# Tuning a minibinder against an HK97 gp10 family phage protein

The starting design was a 63-residue minibinder that laid its first strand along a strand of its target, an HK97 gp10 family phage protein. Its two helices rested against a largely hydrophobic, helical surface nearby.

Target: MKEFKSFGAFATHLARLAATSEVVTHHIVDKAAEEIQKTAQGIIGDYQDAVGPYPAWEELAESTQAERSRLGYSENDPGYRDGKMQRSIERTVEGNEAVVGSNDPHLVWFDQGTPHQPPRPVMGPAALHSEGRVKAIIGATAFAWLAGRGWMRPRIKSS

Starting design: MFEFFRIVGPKGFQELIKEFAEEFKKLRKSDGSDSIAEIIKKFLKKLKKYLQSMKKIPIYPPV

Predicted starting complex, target first:
């Protein structure tokens, strides 16, 4: 807690915190969503090992690899063709809530699987891989805010 | 848009300030400088809980 020279200074600090609490919360959920979004985008195109409850990615069938090569894409980069699916991963931030999602049904089918193809999880693993960084960002931001310091780019200490 | 995750930030810092003000009003009805220190300790405990709720922002996976 920041040291205060008087009760008046403490009261002024609390008023400032109350006035900025919604902006700080908006920033925090935006940064959390951004971290998950960026992590998910980085996963696409690279085979993934199993993590937590999420299975490893099954290799692309030979017929699929041949079709991708014929269309001018990399033969064995699952989920990556021209970057459309990767770019479809977006975030929307309103007030104190953020959503990470996509309007590309191929991502949903790829991630969750269909009756004819196995799941290749992207979004669940992205959240798991991001967890530590997201918690660090939130903690550093809240600490800087409460201390009356610049909180938009807080210093983050390693574990 | 298909929603994979919804991240909901905590509300209520203004409510925390109101709670502190009410505790301070109650203290003014009783005498003692030690009571001021106890109100500050209570506020710091509640502030710690608020910080913990910010670190535990719920992520609601539809998947």
């Amino acid at each position: 807690m920041k040291e205060f020279k008087s009760f008046g200074a403490f009261a002024t600090h609390l008023a400032r915190l109350a006035a900025t609490s919604e902006v700080v919360t908006h920033h925090i959920v935006d940064k959390a969503a951004e971290e998950i979004q960026k992590t998910a985008q980085g996963i696409i195109g690279d085979y993934q090992d199993a993590v937590g409850p999420y299975p490893a990615w099954e290799e692309l069938a030979e017929s699929t690899q041949a079709e991708r090569s014929r269309l001018g894409y990399s033969e064995n980069d699952p989920g990556y063709r021209d970057g459309k699916m990767q770019r479809s991963i977006e975030r929307t931030v309103e007030g104190n809530e953020a959503v990470v999602g996509s309007n590309d049904p191929h991502l949903v089918w790829f991630d969750q699987g269909t009756p004819h193809q196995p799941p290749r999880p992207v979004m669940g693993p992205a959240a798991l891989h991001s967890e530590g960084r997201v918690k660090a960002i939130i903690g550093a931001t809240a600490f800087a805010w409460l201390a009356g310091r610049g909180w938009m780019r807080p210093r983050i200490k390693s574990s | 848009m298909f929603e994979f995750f919804r991240i909901v930030g905590p509300k209520g810092f203004q409510e925390l300030i109101k709670e502190f003000a009410e505790e301070f009003k109650k203290l003014r009805k009783s005498d003692g400088s030690d009571s001021i220190a106890e109100i500050i300790k209570k506020f710091l405990k509640k502030l710690k809980k608020y910080l913990q709720s910010m670190k535990k922002i719920p992520i609601y996976p539809p998947v």

All structures were computed, and each change in binding reflects a prediction model's assessment of the interface, not a measurement. Each design was made from the best one so far, the working design, and compared with it. Mutations were always in the binder.

## The paired strand and the loops beyond it

The first design changed Phe5 to Ile. Phe5 made a backbone hydrogen bond to target Val100 and rested its ring against target Ile36, Met123 and Ala127. The mutation was predicted to be neutral and was not kept. Isoleucine retained all of these except Ala127, suggesting that a smaller hydrophobic side chain could do much the same job.

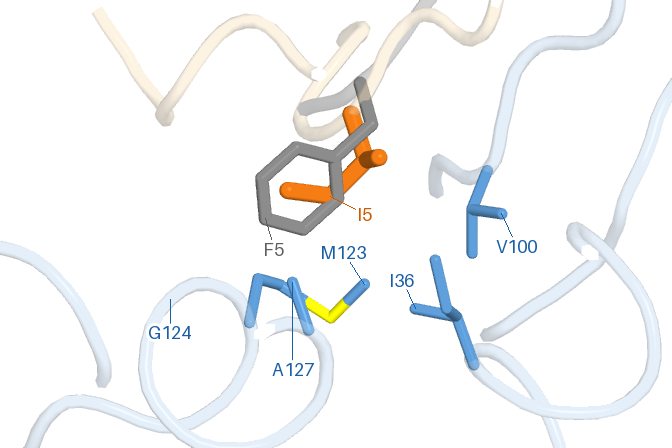
Phe5 to Ile near target Ile36, Val100, Met123 and Ala127, with the old side chain gray, the new one orange and target residues blue. Dashes in these pictures mark polar contacts in a single prediction; the description keeps to bonds found in a majority of the models.

Next came Phe2 to Arg, at a position that paired its backbone with target Ser102 and touched target Val108. This ranked better and became the working design. Arginine kept both interactions, so the contacts did not explain the gain. Its long stem may have covered the valine while its charge stayed in water.

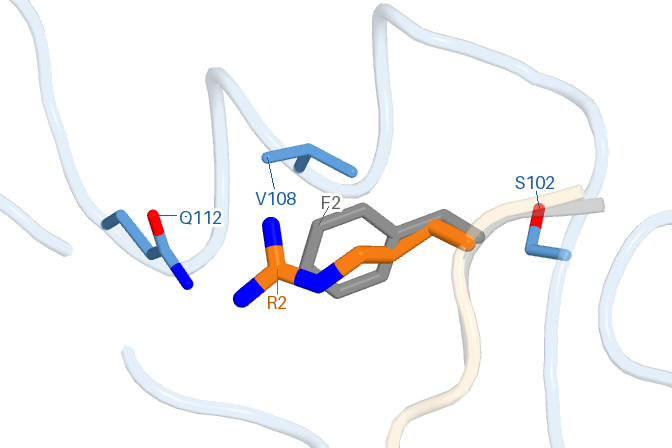
Phe2 to Arg beside target Ser102, Val108 and Gln112.

Asp34 to Met altered a residue between the binder's helices that had no steady target contact. The modelled interaction got weaker, and Asp34 stayed. Methionine found no partner either, while binder Phe5, Lys11 and Ile17 lost contacts, hinting at an indirect effect on how the binder sat.

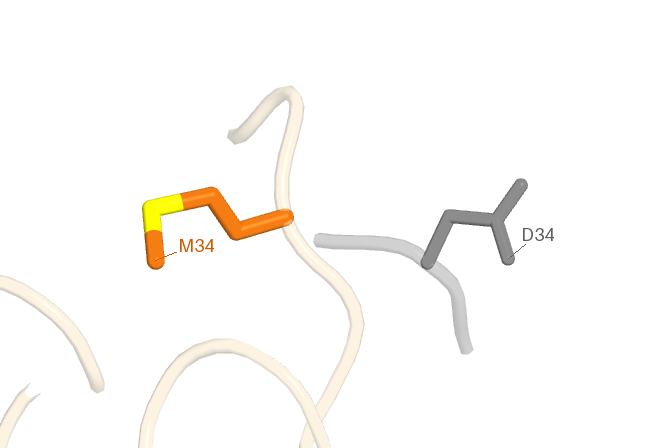
Asp34 to Met, with the old binder overlaid on the new pose and no target residue close enough to draw.

Gly9 to Met was then combined with Ala21 to Val. Gly9, just past the strand, hydrogen-bonded through its backbone to target Asn96; Ala21, in the first helix, had no consistent partner. The pair ranked far worse and was dropped. The binder could not be placed reliably, and this design alone could not separate the two effects.

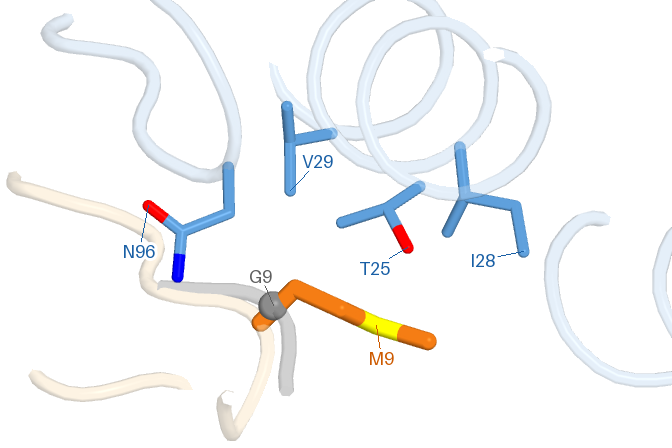
Gly9 to Met near target Thr25, Ile28, Val29 and Asn96.

Another design made Phe5 to Lys, Arg6 to Ile, Val8 to Leu and Phe13 to Leu. Phe5 lay by target Met123, Arg6 formed a salt bridge with target Glu97, Val8 touched that same glutamate, and Phe13 met target Leu17, Ala18, Ser21 and Trp145. The predicted loss was large, and the set was discarded. No dependable pose emerged. Burying a lysine and removing the salt bridge were plausible causes, though neither was tested alone.

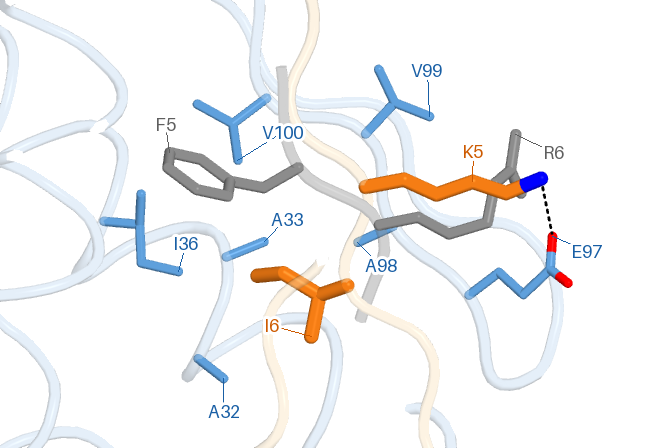
Phe5 to Lys and Arg6 to Ile near target Ile36, Glu97, Val99 and Val100.

Phe4 to Tyr added a hydroxyl to a ring lying against target Gly101, Leu107 and Met123, with the backbone bonded to target Val100. It was predicted to be deleterious and was left behind. The contacts were unchanged, so any cost may have come from putting a polar group in greasy surroundings.

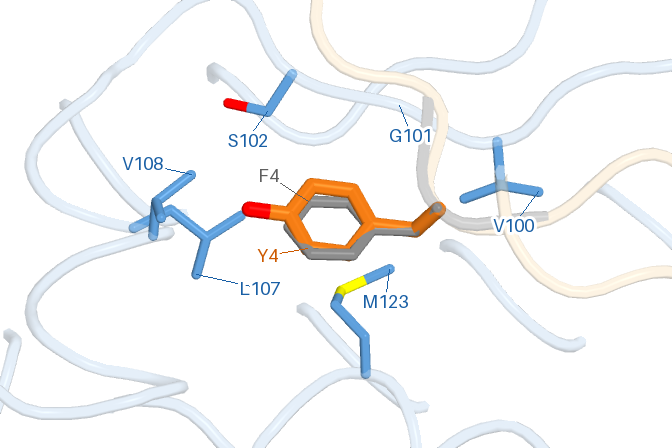
Phe4 to Tyr among target Gly101, Leu107, Val108 and Met123.

Phe4 to Gln followed, together with Glu3 to Thr, Leu51 to Val and Lys55 to Ser. Besides the Phe4 pocket, this involved Glu3 on target Val99, Leu51 on target Leu146, and Lys55, which only grazed target Ile138. The design ranked far worse and was rejected. Its placement was too uncertain to read contacts from; losing the Phe4 ring was one reasonable suspect.

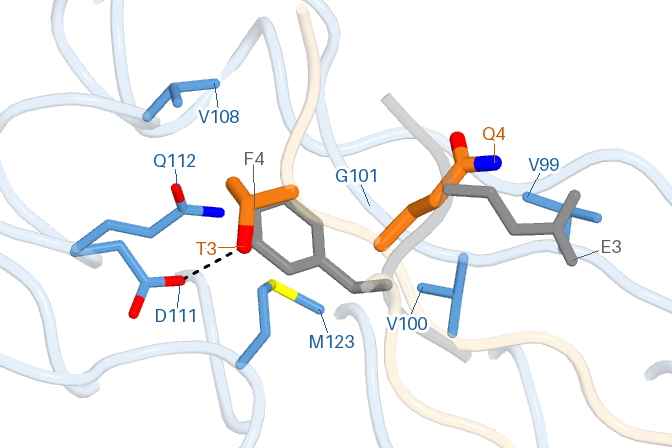
Phe4 to Gln and Glu3 to Thr near target Val99, Val108 and Met123.

Glu3 to Ile, on its own, replaced the residue lying across target Val99. The modelled interaction became much weaker, so Glu3 remained. Ile3 reached target Leu107, Val108, Asp111 and Met123 and took over the backbone bond to target Ser102 from Arg2, while binder Phe4 moved onto target Val99. Neighbouring side chains in a strand point opposite ways, so the isoleucine probably drew the strand out of register by seeking the hydrophobic face.

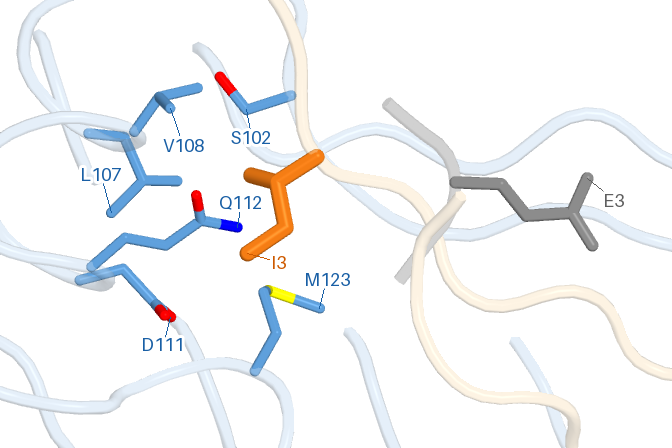
Glu3 to Ile near target Ser102, Leu107, Val108 and Met123, with the old binder overlaid on the new pose.

Gly9 to Met was also tried alone, at the loop position bonded to target Asn96. It brought a large predicted loss and was not adopted. With no reliable pose the reason stayed unclear, but this working design evidently accommodated the methionine poorly even without Val21.

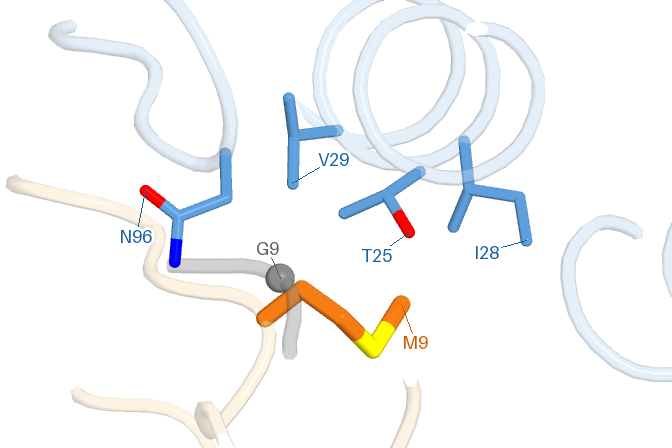
Gly9 to Met beside target Thr25, Ile28, Val29 and Asn96.

Glu3 to Ile returned alongside Gln14 to Arg. Glu3 touched target Val99, and Gln14 both touched target Ala18 and hydrogen-bonded to its backbone. The combination ranked worse and was set aside. The strand slipped as before, while Arg14 stayed on Ala18 and formed a salt bridge with target Glu22. That bridge may explain why the loss was milder than with Ile3 alone.

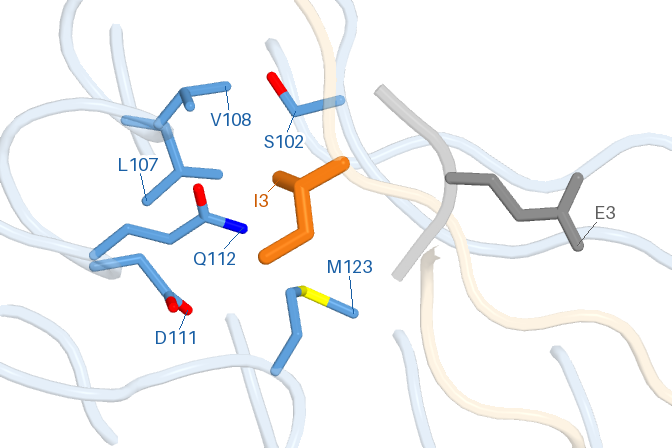
Glu3 to Ile by target Ser102, Val108, Asp111 and Met123, with the old binder superimposed on the new pose.

Glu3 to Val was paired with Ile7 to Val. Glu3 sat on target Val99; Ile7 nestled against target Val29, Ala32 and Ala33 and paired its backbone with target Ala98. The result was predicted to be strongly deleterious, and neither was kept. Val3 stayed on Val99, but Val7 no longer reached either alanine. An underfilled pocket may have contributed, as may the loss of Glu3.

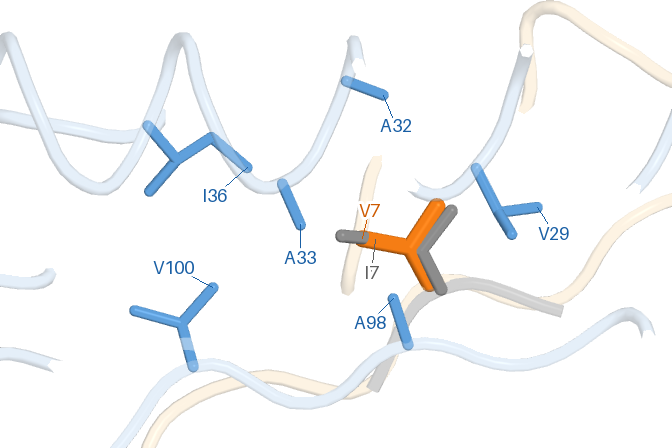
Ile7 to Val near target Val29, Ala32, Ala33 and Ala98.

## The helical face

The next design combined Gly9 to Met, Phe13 to Leu, Phe24 to Ala and Ile39 to Tyr. Gly9 bonded to target Asn96, Phe13 lay among target Leu17, Ala18, Ser21 and Trp145, Phe24 touched target Phe7, and Ile39 had no regular contact. The modelled interaction got stronger, and all four entered the working design.

The pose shifted. Met9 kept the Asn96 bonds and packed against target Thr25 and Ile28. Leu13 touched only Ser21, while binder Ile17 picked up target Leu17 and Trp145. Ala24 met target Phe7 and Ala11, and Tyr39 met target Phe7 and Phe10. Since Met9 alone had ranked far worse, its effect depended on its companions. Perhaps the smaller residues at 13 and 24 made room for it and let the helix resettle.

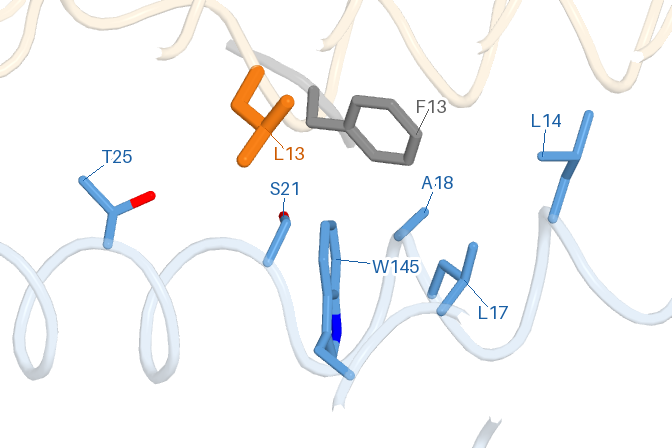
Phe13 to Leu near target Leu17, Ala18, Ser21 and Trp145.

Tyr39 to Phe came with Pro61 to Phe. Tyr39 lay against target Phe7 and Phe10, and Pro61, in the tail, just brushed target Gln112. A large predicted loss followed, leaving the working design unchanged. Phe39 traded target Phe10 for Leu14, Phe61 reached target Ala127, and binder Leu13 and Gln14 lost their hold on target Ser21 and Ala18. Either mutation could have unsettled the first helix.

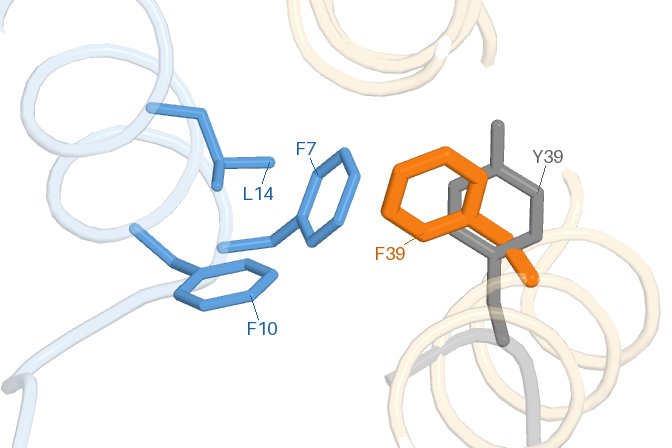
Tyr39 to Phe near target Phe7, Phe10 and Leu14, with the old binder overlaid on the new pose.

Lys25 to Arg and Arg28 to Glu changed first-helix residues that only skimmed the target, Lys25 at its Ala11 and Arg28 at its Phe7 and Gly8. The pair was predicted to be beneficial and was carried forward. Arg25 settled against Ala11, while Glu28 packed against Phe7 and Gly8 and hydrogen-bonded to their backbone. Those residues begin a target helix, where free backbone NH groups suit a carboxylate. Helix capping was thus a likely reason, although Arg25 may have shared the credit.

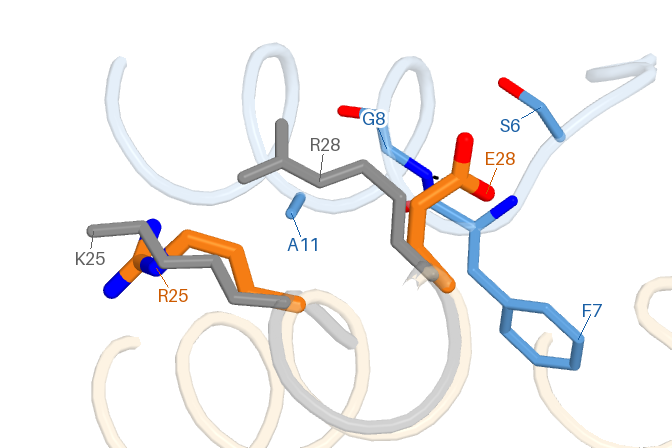
Arg28 to Glu and Lys25 to Arg beside target Ser6, Phe7, Gly8 and Ala11.

## The strand and the rim of the interface

Val8 to Ala and Tyr60 to Ala trimmed a strand residue resting on target Glu97 and a tail residue scarcely reaching target Gln112. The design ranked about the same and was not retained. Both alanines kept those contacts, suggesting that the larger side chains had added little.

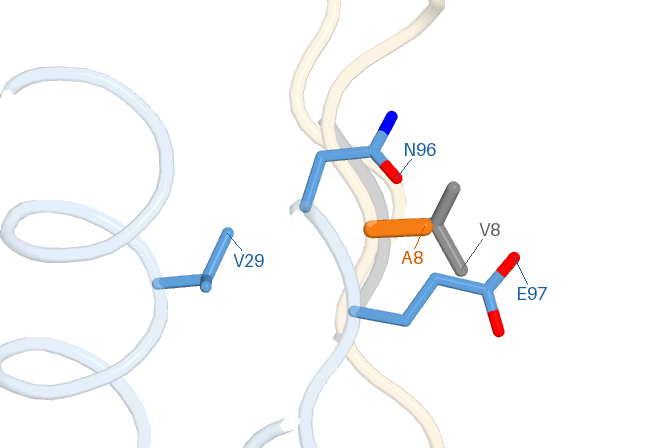
Val8 to Ala near target Val29, Asn96 and Glu97.

Arg2 to Val, Glu3 to Ile, Phe5 to Val and Glu28 to Leu were made together. Arg2 had engaged target Ser102 and Val108, Glu3 target Val99, Phe5 target Val100, Met123, Gly124 and Ala127, and Glu28 target Phe7 and Gly8. The modelled interaction got far weaker, and the set was dropped. In a shifted pose, Val2 moved to target Asn103, Ile3 again took the Ser102 bond, and binder Phe4 lost its bond to Val100. Val5 lost Gly124, and Leu28 lay on target Ala11, Leu14 and Ala15. Strand slippage and the missing cap probably both mattered.

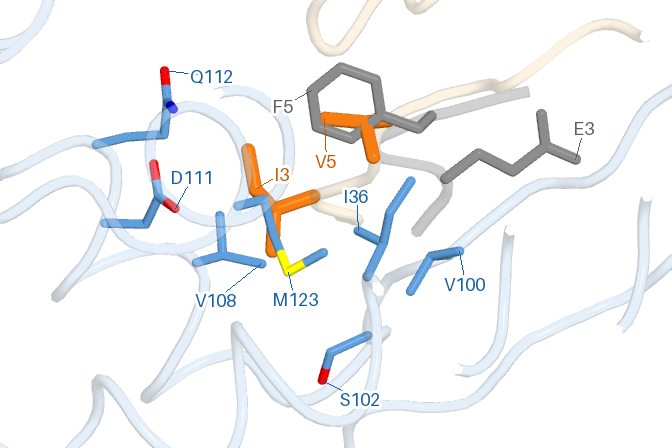
Phe5 to Val and Glu3 to Ile near target Val100, Ser102, Val108 and Met123.

## The whole interface

The best design overall came from adding Arg25 and Glu28 to the earlier Arg2, Met9, Leu13, Ala24 and Tyr39. It ranked far better than the start, with a confidently predicted interface.

Final design: MREFFRIVMPKGLQELIKEFAEEARKLEKSDGSDSIAEYIKKFLKKLKKYLQSMKKIPIYPPV

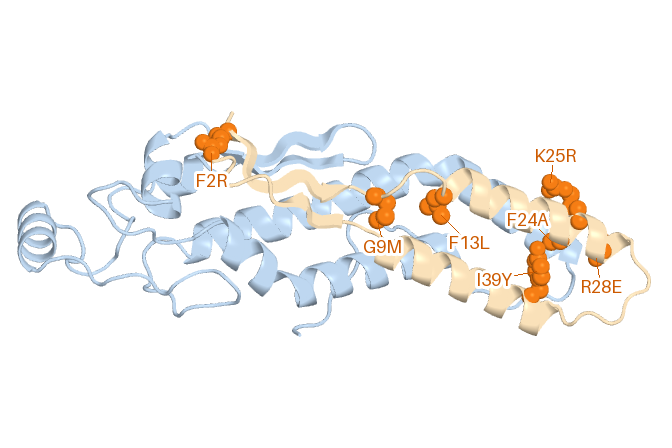
The final complex, with the target pale blue, the binder pale orange and side chains that differ from the start as orange spheres.

Against this target, the predictions favor a binder strand paired in register with target Ala98, Val100 and Ser102. On the binder, that means arginine over phenylalanine at 2, glutamate at 3, phenylalanine at 4 and a hydrophobic residue such as phenylalanine or isoleucine at 5. Arg6 and Ile7 look worth keeping, though neither was changed alone, while 8 and 60 can be small.

On the helices, they favor hydrophobic cover for target Phe7, Phe10, Leu14 and Trp145, with binder Met9, Leu13, Ala24 and Tyr39 taken as a set, and Arg25 with Glu28 at the start of the target helix. They argue against isoleucine at binder position 3, polar groups at 4, methionine at 34, and methionine at 9 without accompanying changes.